User: A binder has to displace water from a surface that mixes oily and charged side chains, without leaving buried charges unpaired. How does that play out on a winged helix-turn-helix domain-containing protein from Fusobacteriales?

Target: MKYSFEKTGAAAGKVWNYLNENGATGIKAMVDNSELKKDEVLLALGWLFREEKIGSEKKGRTIVFFLK

Starting minibinder: MSEKVERFFENLKKEFFGDDEEIVEKMKKYMEADSEEKKKLEREIKELIKKKKYKDFSFEDLIEIIKESGLSDDDAAEVFAAALVVVILQALS

Predicted complex (target, then binder):
């Protein structure tokens, strides 16, 4: 598989660290400021949502994600 | 629930769940559930997967269905949480 549980878990850790360092942010910023592709960021966010480690909030026309 | 989120679940259902409404309904409930209800729903989904033996699908399949459904990237992240439950439980079963 192009995506694996191990790779997606690692991507989730990177996204968690990004949010911890930068606060609430959107997907575009995560993609622009990491080595992760958009699809990896999406999977990582889904992973973190399932673990209940993040929330989201609509801000204007975008959604920002934050650590709980 | 938005039209595009409904389209995502409809596409997923038709391709991987044999038009089974029960598993899709549980996935939709999972999106809105609190922690305790999410644990209950995961157990119910696990039992459905054992009983119904749905077609396997992957992370790549989820990404393709997101694109086909016209979901925004923002909406896709939360929908992935519910669909990821099924991918993980199938891999463990």
């Amino acid at each position: 598989m192009k995506y694996s549980f191990e790779k997606t878990g690692a991507a989730a850790g990177k996204v968690w660290n990004y949010l911890n360092e930068n606060g609430a942010t959107g997907i575009k910023a995560m993609v622009d400021n990491s080595e992760l592709k958009k699809d990896e960021v999406l999977l990582a966010l889904g992973w973190l949502f399932r673990e209940e480690k993040i929330g989201s909030e609509k801000k204007g026309r975008t959604i920002v994600f934050f650590l709980k | 629930m938005s039209e595009k989120v409904e389209r995502f679940f409809e596409n997923l259902k038709k391709e991987f769940f044999g038009d089974d409404e029960e598993i899709v309904e549980k996935m939709k409930k999972y999106m809105e559930a609190d922690s305790e209800e999410k644990k209950k729903l995961e157990r119910e989904i696990k039992e459905l997967i054992k009983k119904k033996k749905y077609k396997d699908f992957s992370f790549e399949d989820l990404i393709e269905i997101i694109k086909e459904s016209g979901l925004s990237d923002d909406d896709a992240a939360e929908v992935f949480a519910a669909a990821l439950v099924v991918v993980i439980l199938q891999a463990l079963s």

Reply: The starting design has no reliably placed binding mode, so it has no dependable contacts. It is the first reference, and any mutant that beats the reference takes over that role. Every structure and outcome here is a computer prediction, not an experimental finding.

User: What does changing the binder's lysine 38 to arginine, in helix 3, do?

Reply: It gives a predicted loss. The positive charge is preserved, and the binder still finds no definite position.

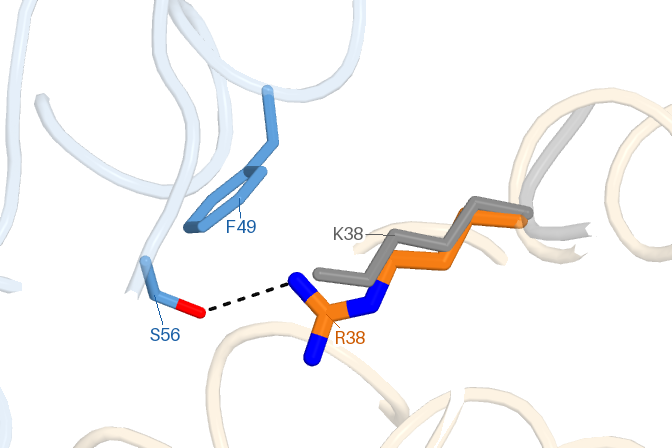
Lysine 38 to arginine in overlaid binders near target Phe49 and Ser56, with the old side chain gray, the new orange and target residues blue. Each close-up shows one of several predicted models, with close polar atoms joined by dashes; some don't hold up in repeat predictions, and the text doesn't count them.

User: And aspartate 73 to tyrosine with glutamate 78 to methionine, in helix 5?

Reply: The pair comes out behind in the prediction. Trading these acids for less polar groups leaves the placement uncertain.

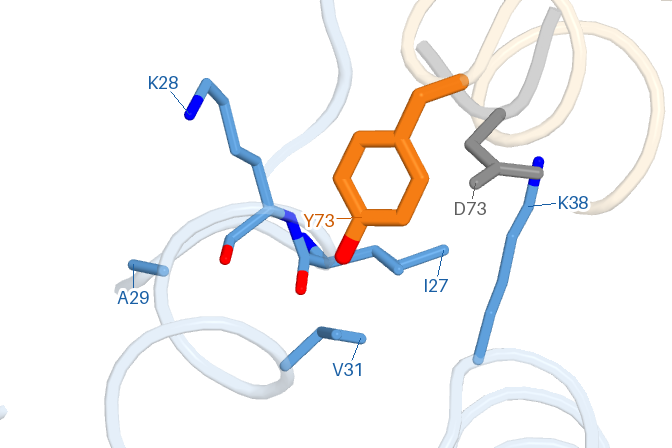
Aspartate 73 to tyrosine, overlaid near target Ile27 and Lys38.

User: How about glutamate 42 to isoleucine in helix 3, plus aspartate 73 to asparagine?

Reply: The predicted effect is negative, with no trustworthy complex to explain why.

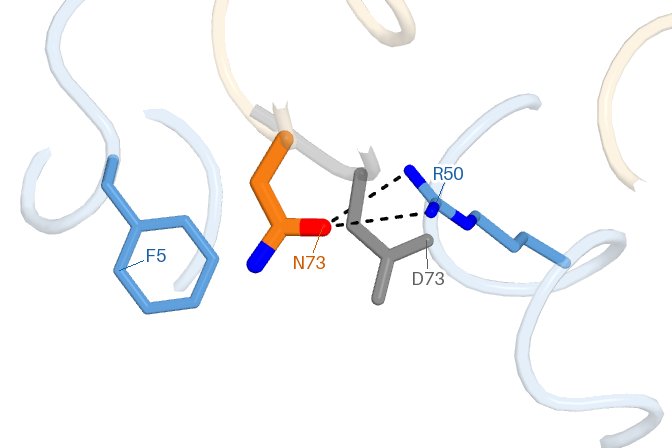
Aspartate 73 to asparagine, overlaid near target Phe5 and Arg50.

User: Take glutamate 60 to glutamine in helix 4, with valine 85 to glycine and valine 87 to alanine in helix 5.

Reply: That is a predicted loss, still without a settled position. Glycine may weaken the helix, but no replacement is isolated.

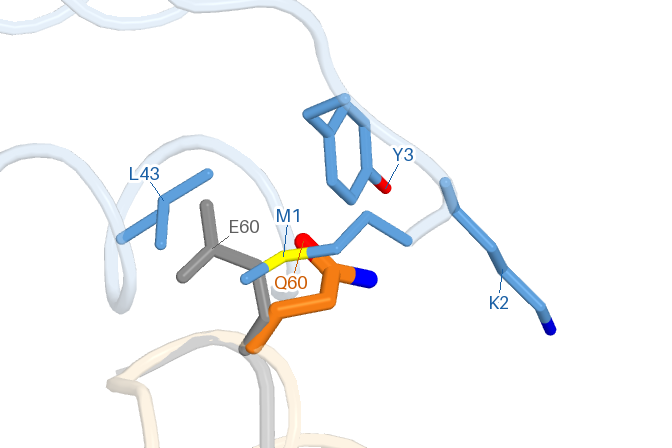
Glutamate 60 to glutamine, overlaid near target Met1, Lys2 and Tyr3.

User: What about alanine 77 to isoleucine, in helix 5?

Reply: It comes out behind in the prediction. The added bulk produces no convincing binding mode.

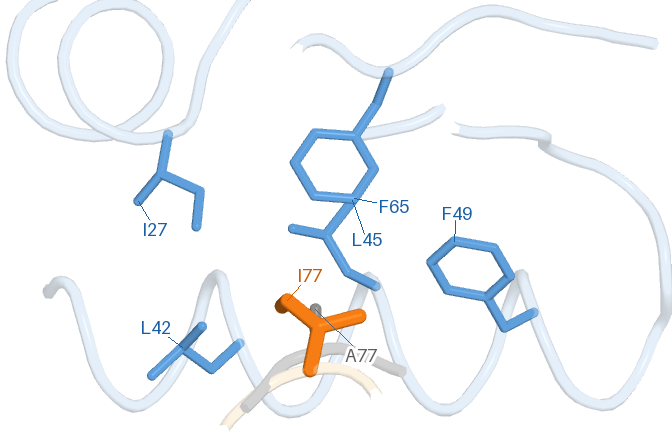
Alanine 77 to isoleucine, with target Leu42, Leu45, Phe49 and Phe65.

User: And serine 35 to asparagine, in helix 3?

Reply: The predicted effect is negative, and there are no reliable contacts to interpret.

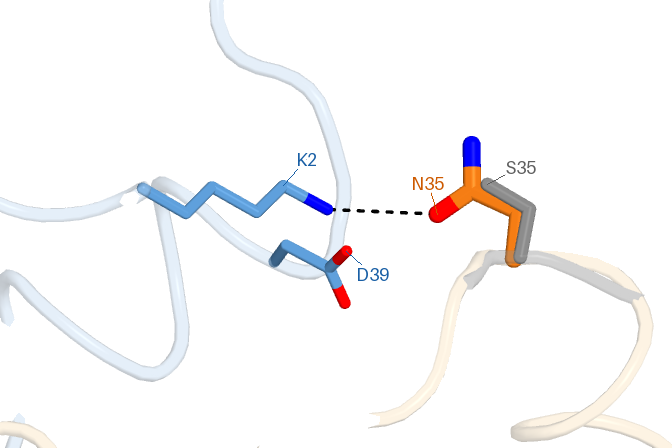
Serine 35 to asparagine, overlaid near target Lys2 and Asp39.

User: What happens with glutamate 60 to aspartate?

Reply: This is a predicted gain and becomes the reference. The binder now has a definite position, with Asp60 lying against target Met1 and Lys2 and hydrogen bonding to the backbone of Lys2 and Tyr3. The shorter, less flexible acid probably holds its carboxylate where it can anchor the target's N-terminus.

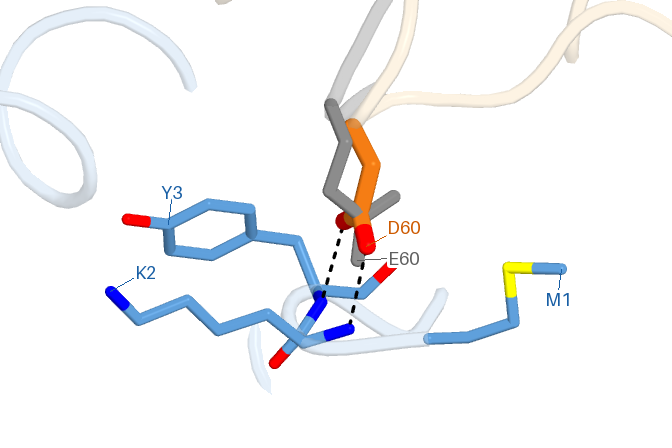
Glutamate 60 to aspartate, with target Met1, Lys2 and Tyr3.

User: Binder Leu84, in helix 5, rests on target Gly46 and Trp47. What of leucine 84 to serine?

Reply: The predicted loss is large, and the binder's placement becomes uncertain again. Small, polar serine presumably cannot cover the tryptophan ring or the space that glycine leaves open.

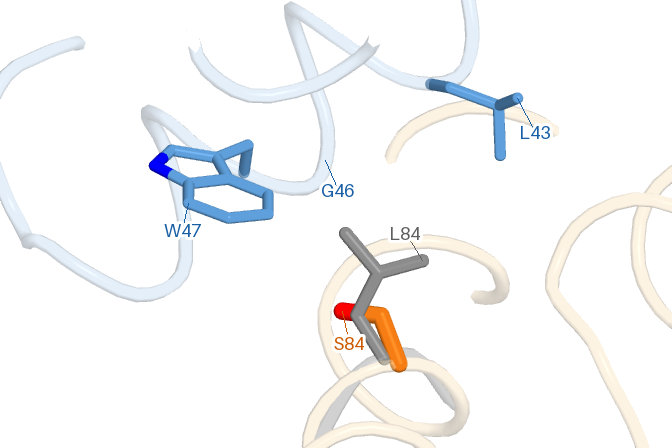
Leucine 84 to serine, overlaid by target Leu43, Gly46 and Trp47.

User: Consider valine 85 to tryptophan with isoleucine 88 to aspartate. Both old residues touch target Arg50, and binder Ile88 also meets target Phe5.

Reply: This mutant comes out far behind in the prediction and loses its defined position. Crowding by tryptophan, a charge beside the target's phenylalanine, or both could be responsible.

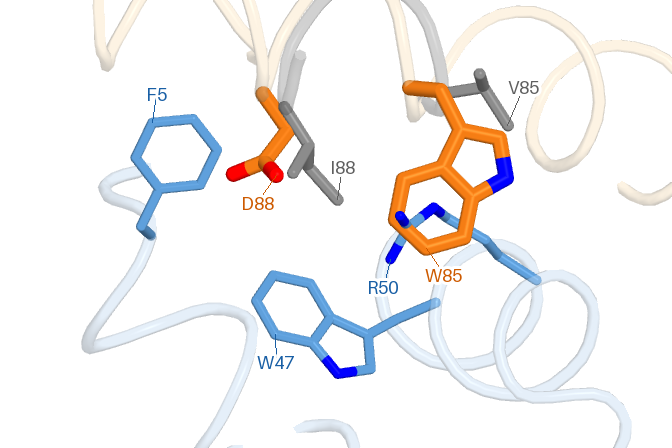
Valine 85 to tryptophan and isoleucine 88 to aspartate, overlaid by target Phe5, Trp47 and Arg50.

User: And aspartate 74 to glutamate with phenylalanine 80 to isoleucine, in helix 5? The aspartate hydrogen bonds to target Thr62 and the backbone of target Ile63, which it also leans on. The phenylalanine covers target Leu42 and Leu43.

Reply: The predicted effect is positive, and both are kept. Binder Glu74 loses the hydrogen bonds but stays against target Ile63, while binder Ile80 retains both leucines and adds target Gly46. A smaller hydrophobe may let the helices sit closer, though the credit cannot be divided.

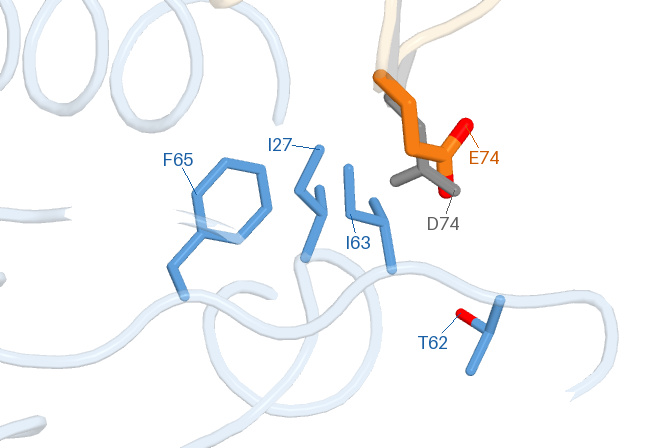
Aspartate 74 to glutamate, with target Ile27, Thr62, Ile63 and Phe65.

User: Binder Ala77 now faces target Leu45, Phe49 and Phe65. How does alanine 77 to valine fare?

Reply: It brings a large predicted gain and is carried forward. Valine adds target Leu42 to those partners, probably filling a hydrophobic hollow more completely. Binder Asp73 and Glu74 pick up target Leu42 and Ile27 respectively, while binder Ala76 and Glu78 lose contacts. Isoleucine may have been too big here, but it was tried before the binder had a settled position.

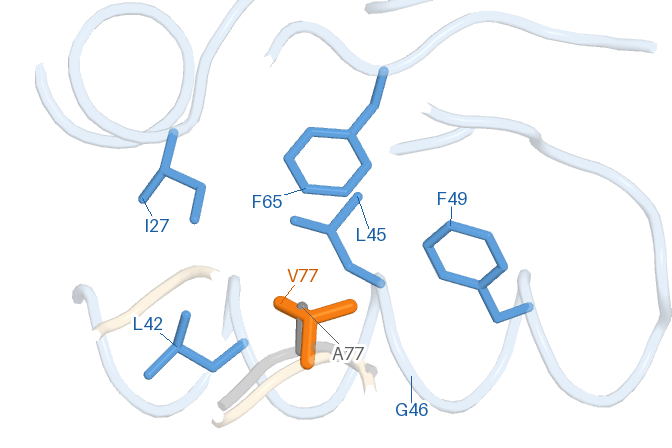
Alanine 77 to valine, with target Leu42, Leu45, Phe49 and Phe65.

User: What about aspartate 60 to asparagine, leucine 62 to aspartate and valine 85 to alanine? In that order, the old residues anchor the target's N-terminus, graze its Leu43 and press on its Arg50.

Reply: Together they give a large predicted loss. Binder Asn60 loses the backbone hydrogen bonds, Asp62 has no lasting partner, and Ala85 only brushes target Arg50. Asparagine is a weaker hydrogen bond acceptor than aspartate, which could matter, but any of the replacements may contribute.

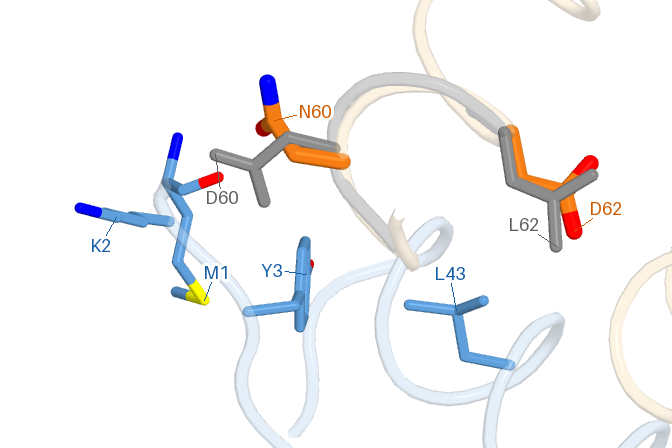
Aspartate 60 to asparagine and leucine 62 to aspartate, with target Met1, Lys2, Tyr3 and Leu43.

User: Take isoleucine 63 to leucine, in helix 4, with aspartate 73 to proline. The isoleucine contacts target Tyr3, Asp39 and Leu43. The aspartate touches target Leu42 and forms a salt bridge with target Lys38.

Reply: The prediction is essentially unchanged, so the reference stays. Leucine keeps the same partners. Proline gives up the salt bridge but lies against target Ile27, Lys38 and Leu42, so packing may compensate for the charge pair.

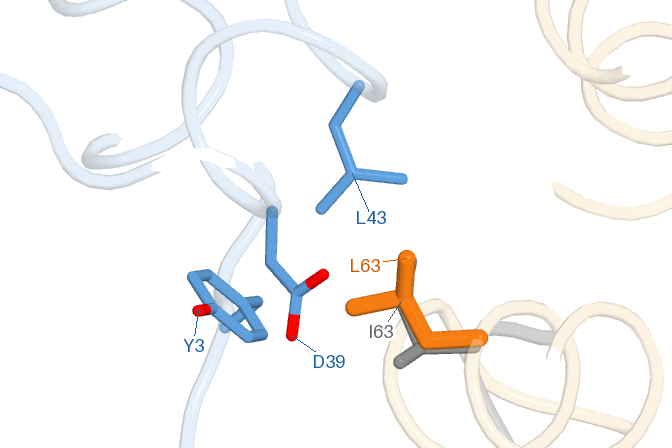
Isoleucine 63 to leucine, with target Tyr3, Asp39 and Leu43.

User: And alanine 81 to methionine with isoleucine 88 to valine? In helix 5, the alanine sits on target Gly46, and the isoleucine on target Phe5 and Arg50.

Reply: The pair comes out ahead in the prediction and is retained. Binder Met81 reaches target Phe49 and Arg50, and binder Val88 keeps its partners. Flexible methionine plausibly suits the aromatic ring and the arginine's hydrocarbon stem, although its effect is not isolated.

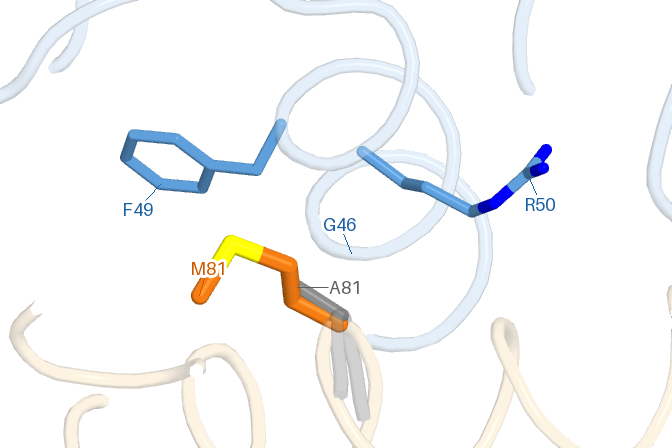
Alanine 81 to methionine, with target Gly46, Phe49 and Arg50.

User: What of leucine 71 to valine in a loop, glutamate 78 to methionine and valine 87 to isoleucine? Only the old valine has a steady partner, target Phe5.

Reply: The predicted effect is positive, making this the reference. Binder Met78 meets target Phe49, binder Ile87 stays on target Phe5, and Val71 remains out of contact. Better coverage of the rings may outweigh binder Phe59 leaving target Thr8, Leu43 and Trp47. The same methionine appeared in an early losing pair, so context probably matters.

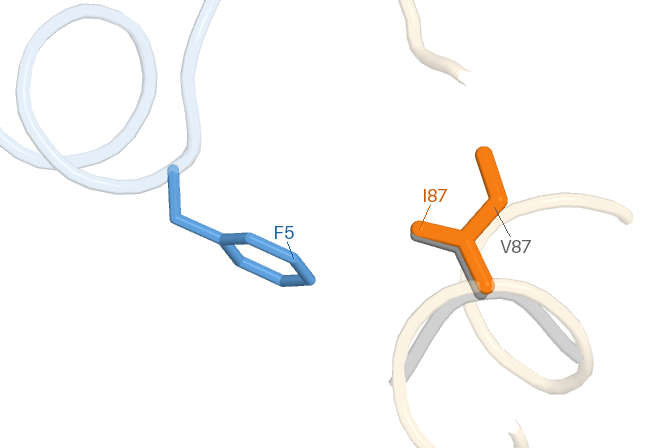
Valine 87 to isoleucine, with target Phe5.

User: How about serine 58 to threonine and serine 93 to glutamine in loops, plus leucine 89 to lysine in helix 5? None of the old residues consistently touches the target.

Reply: The predicted effect is neutral, and nothing is kept. Binder Thr58 touches target Met1, Phe59 regains its lost contacts, and Gln93 stays free. Binder Lys89 lands near target Arg50, where repulsion may cancel any benefit.

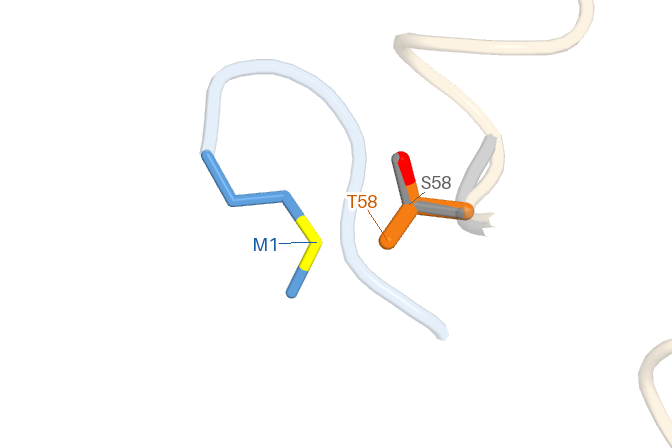
Serine 58 to threonine, with target Met1.

User: Consider isoleucine 87 to tyrosine with valine 88 to aspartate. Both old residues lie on target Phe5, and the valine also on target Arg50.

Reply: This comes out level in the prediction, leaving the reference in place. Tyrosine keeps target Phe5, while aspartate trades its packing for a salt bridge to target Arg50. An acid is thus tolerated here, hinting that tryptophan, or the different background, caused the earlier large loss.

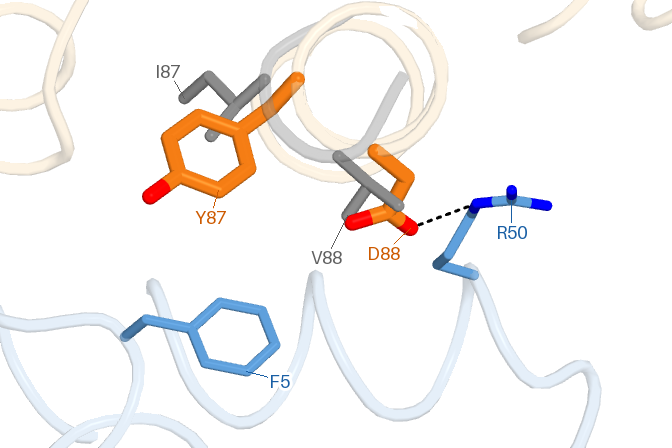
Isoleucine 87 to tyrosine and valine 88 to aspartate, with target Phe5 and Arg50.

User: And tyrosine 30 to phenylalanine in helix 2, aspartate 73 to glutamate and methionine 81 to isoleucine? The tyrosine skims target Arg50, the aspartate meets target Lys38 and Leu42, and the methionine spans target Gly46, Phe49 and Arg50.

Reply: The result is a large predicted loss. Binder Phe30 makes no stable contact, and Glu73 keeps the salt bridge but exchanges target Leu42 for Ile27. Binder Ile81 retains only target Phe49, and its neighbours Val77 and Met78 lose packing. Branched isoleucine may disturb this cluster, but the cause is not isolated.

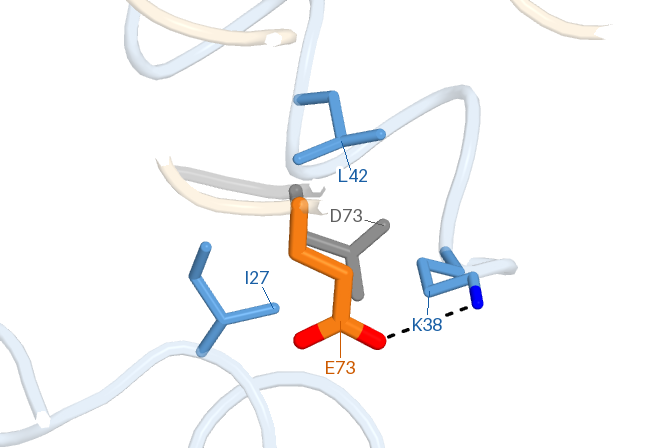
Aspartate 73 to glutamate, with target Ile27, Lys38 and Leu42.

User: What about valine 5 to threonine in helix 1 and isoleucine 49 to valine in helix 3, both off the interface?

Reply: There is no appreciable predicted change, so neither is adopted. Neither new residue reaches the target. Binder Phe59 again recovers its contacts, suggesting that they shift easily and count for little.

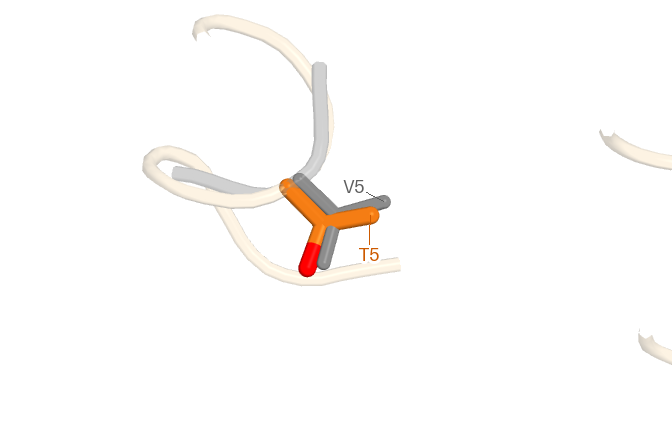
Valine 5 to threonine, with no target residue close enough to draw.

User: Which design is best overall, and what does this target want?

Reply: The best is the standing reference, which carries Asp60, Val71, Glu74, Val77, Met78, Ile80, Met81, Ile87 and Val88. It comes out far ahead of the start in the prediction, with a confidently modelled interface.

Final design: MSEKVERFFENLKKEFFGDDEEIVEKMKKYMEADSEEKKKLEREIKELIKKKKYKDFSFDDLIEIIKESGVSDEDAVMVIMAALVVIVLQALS

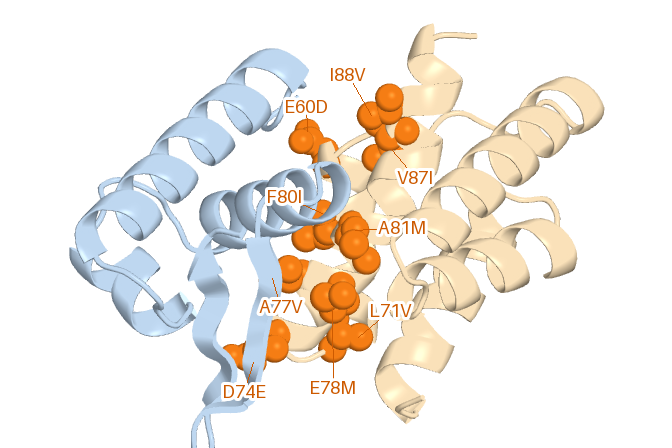
The whole final complex, with the target pale blue, the binder pale orange and side chains that differ from the start as orange spheres.

The predictions favor a hydrophobic face on binder helix 5. Its clearest features are valine at 77, among target Leu42, Leu45, Phe49 and Phe65, and leucine at 84, on target Trp47. Changes made in combination support a compact hydrophobe at 80, methionines at 78 and 81 over target Phe49, and nonpolar residues at 87 and 88 against target Phe5.

At the edge, they favor aspartate at binder position 60 to accept hydrogen bonds from the target's N-terminal backbone. Binder Glu42, Lys67 and Asp73 pair with target Arg50, Asp39 and Lys38 respectively, though the last pairing appears replaceable.

The predictions disfavor a small polar residue at 84. With less certainty, since these came in groups, they also argue against an amide at 60, an acid at 62, isoleucine at 81, and either much larger or smaller side chains than valine at 85.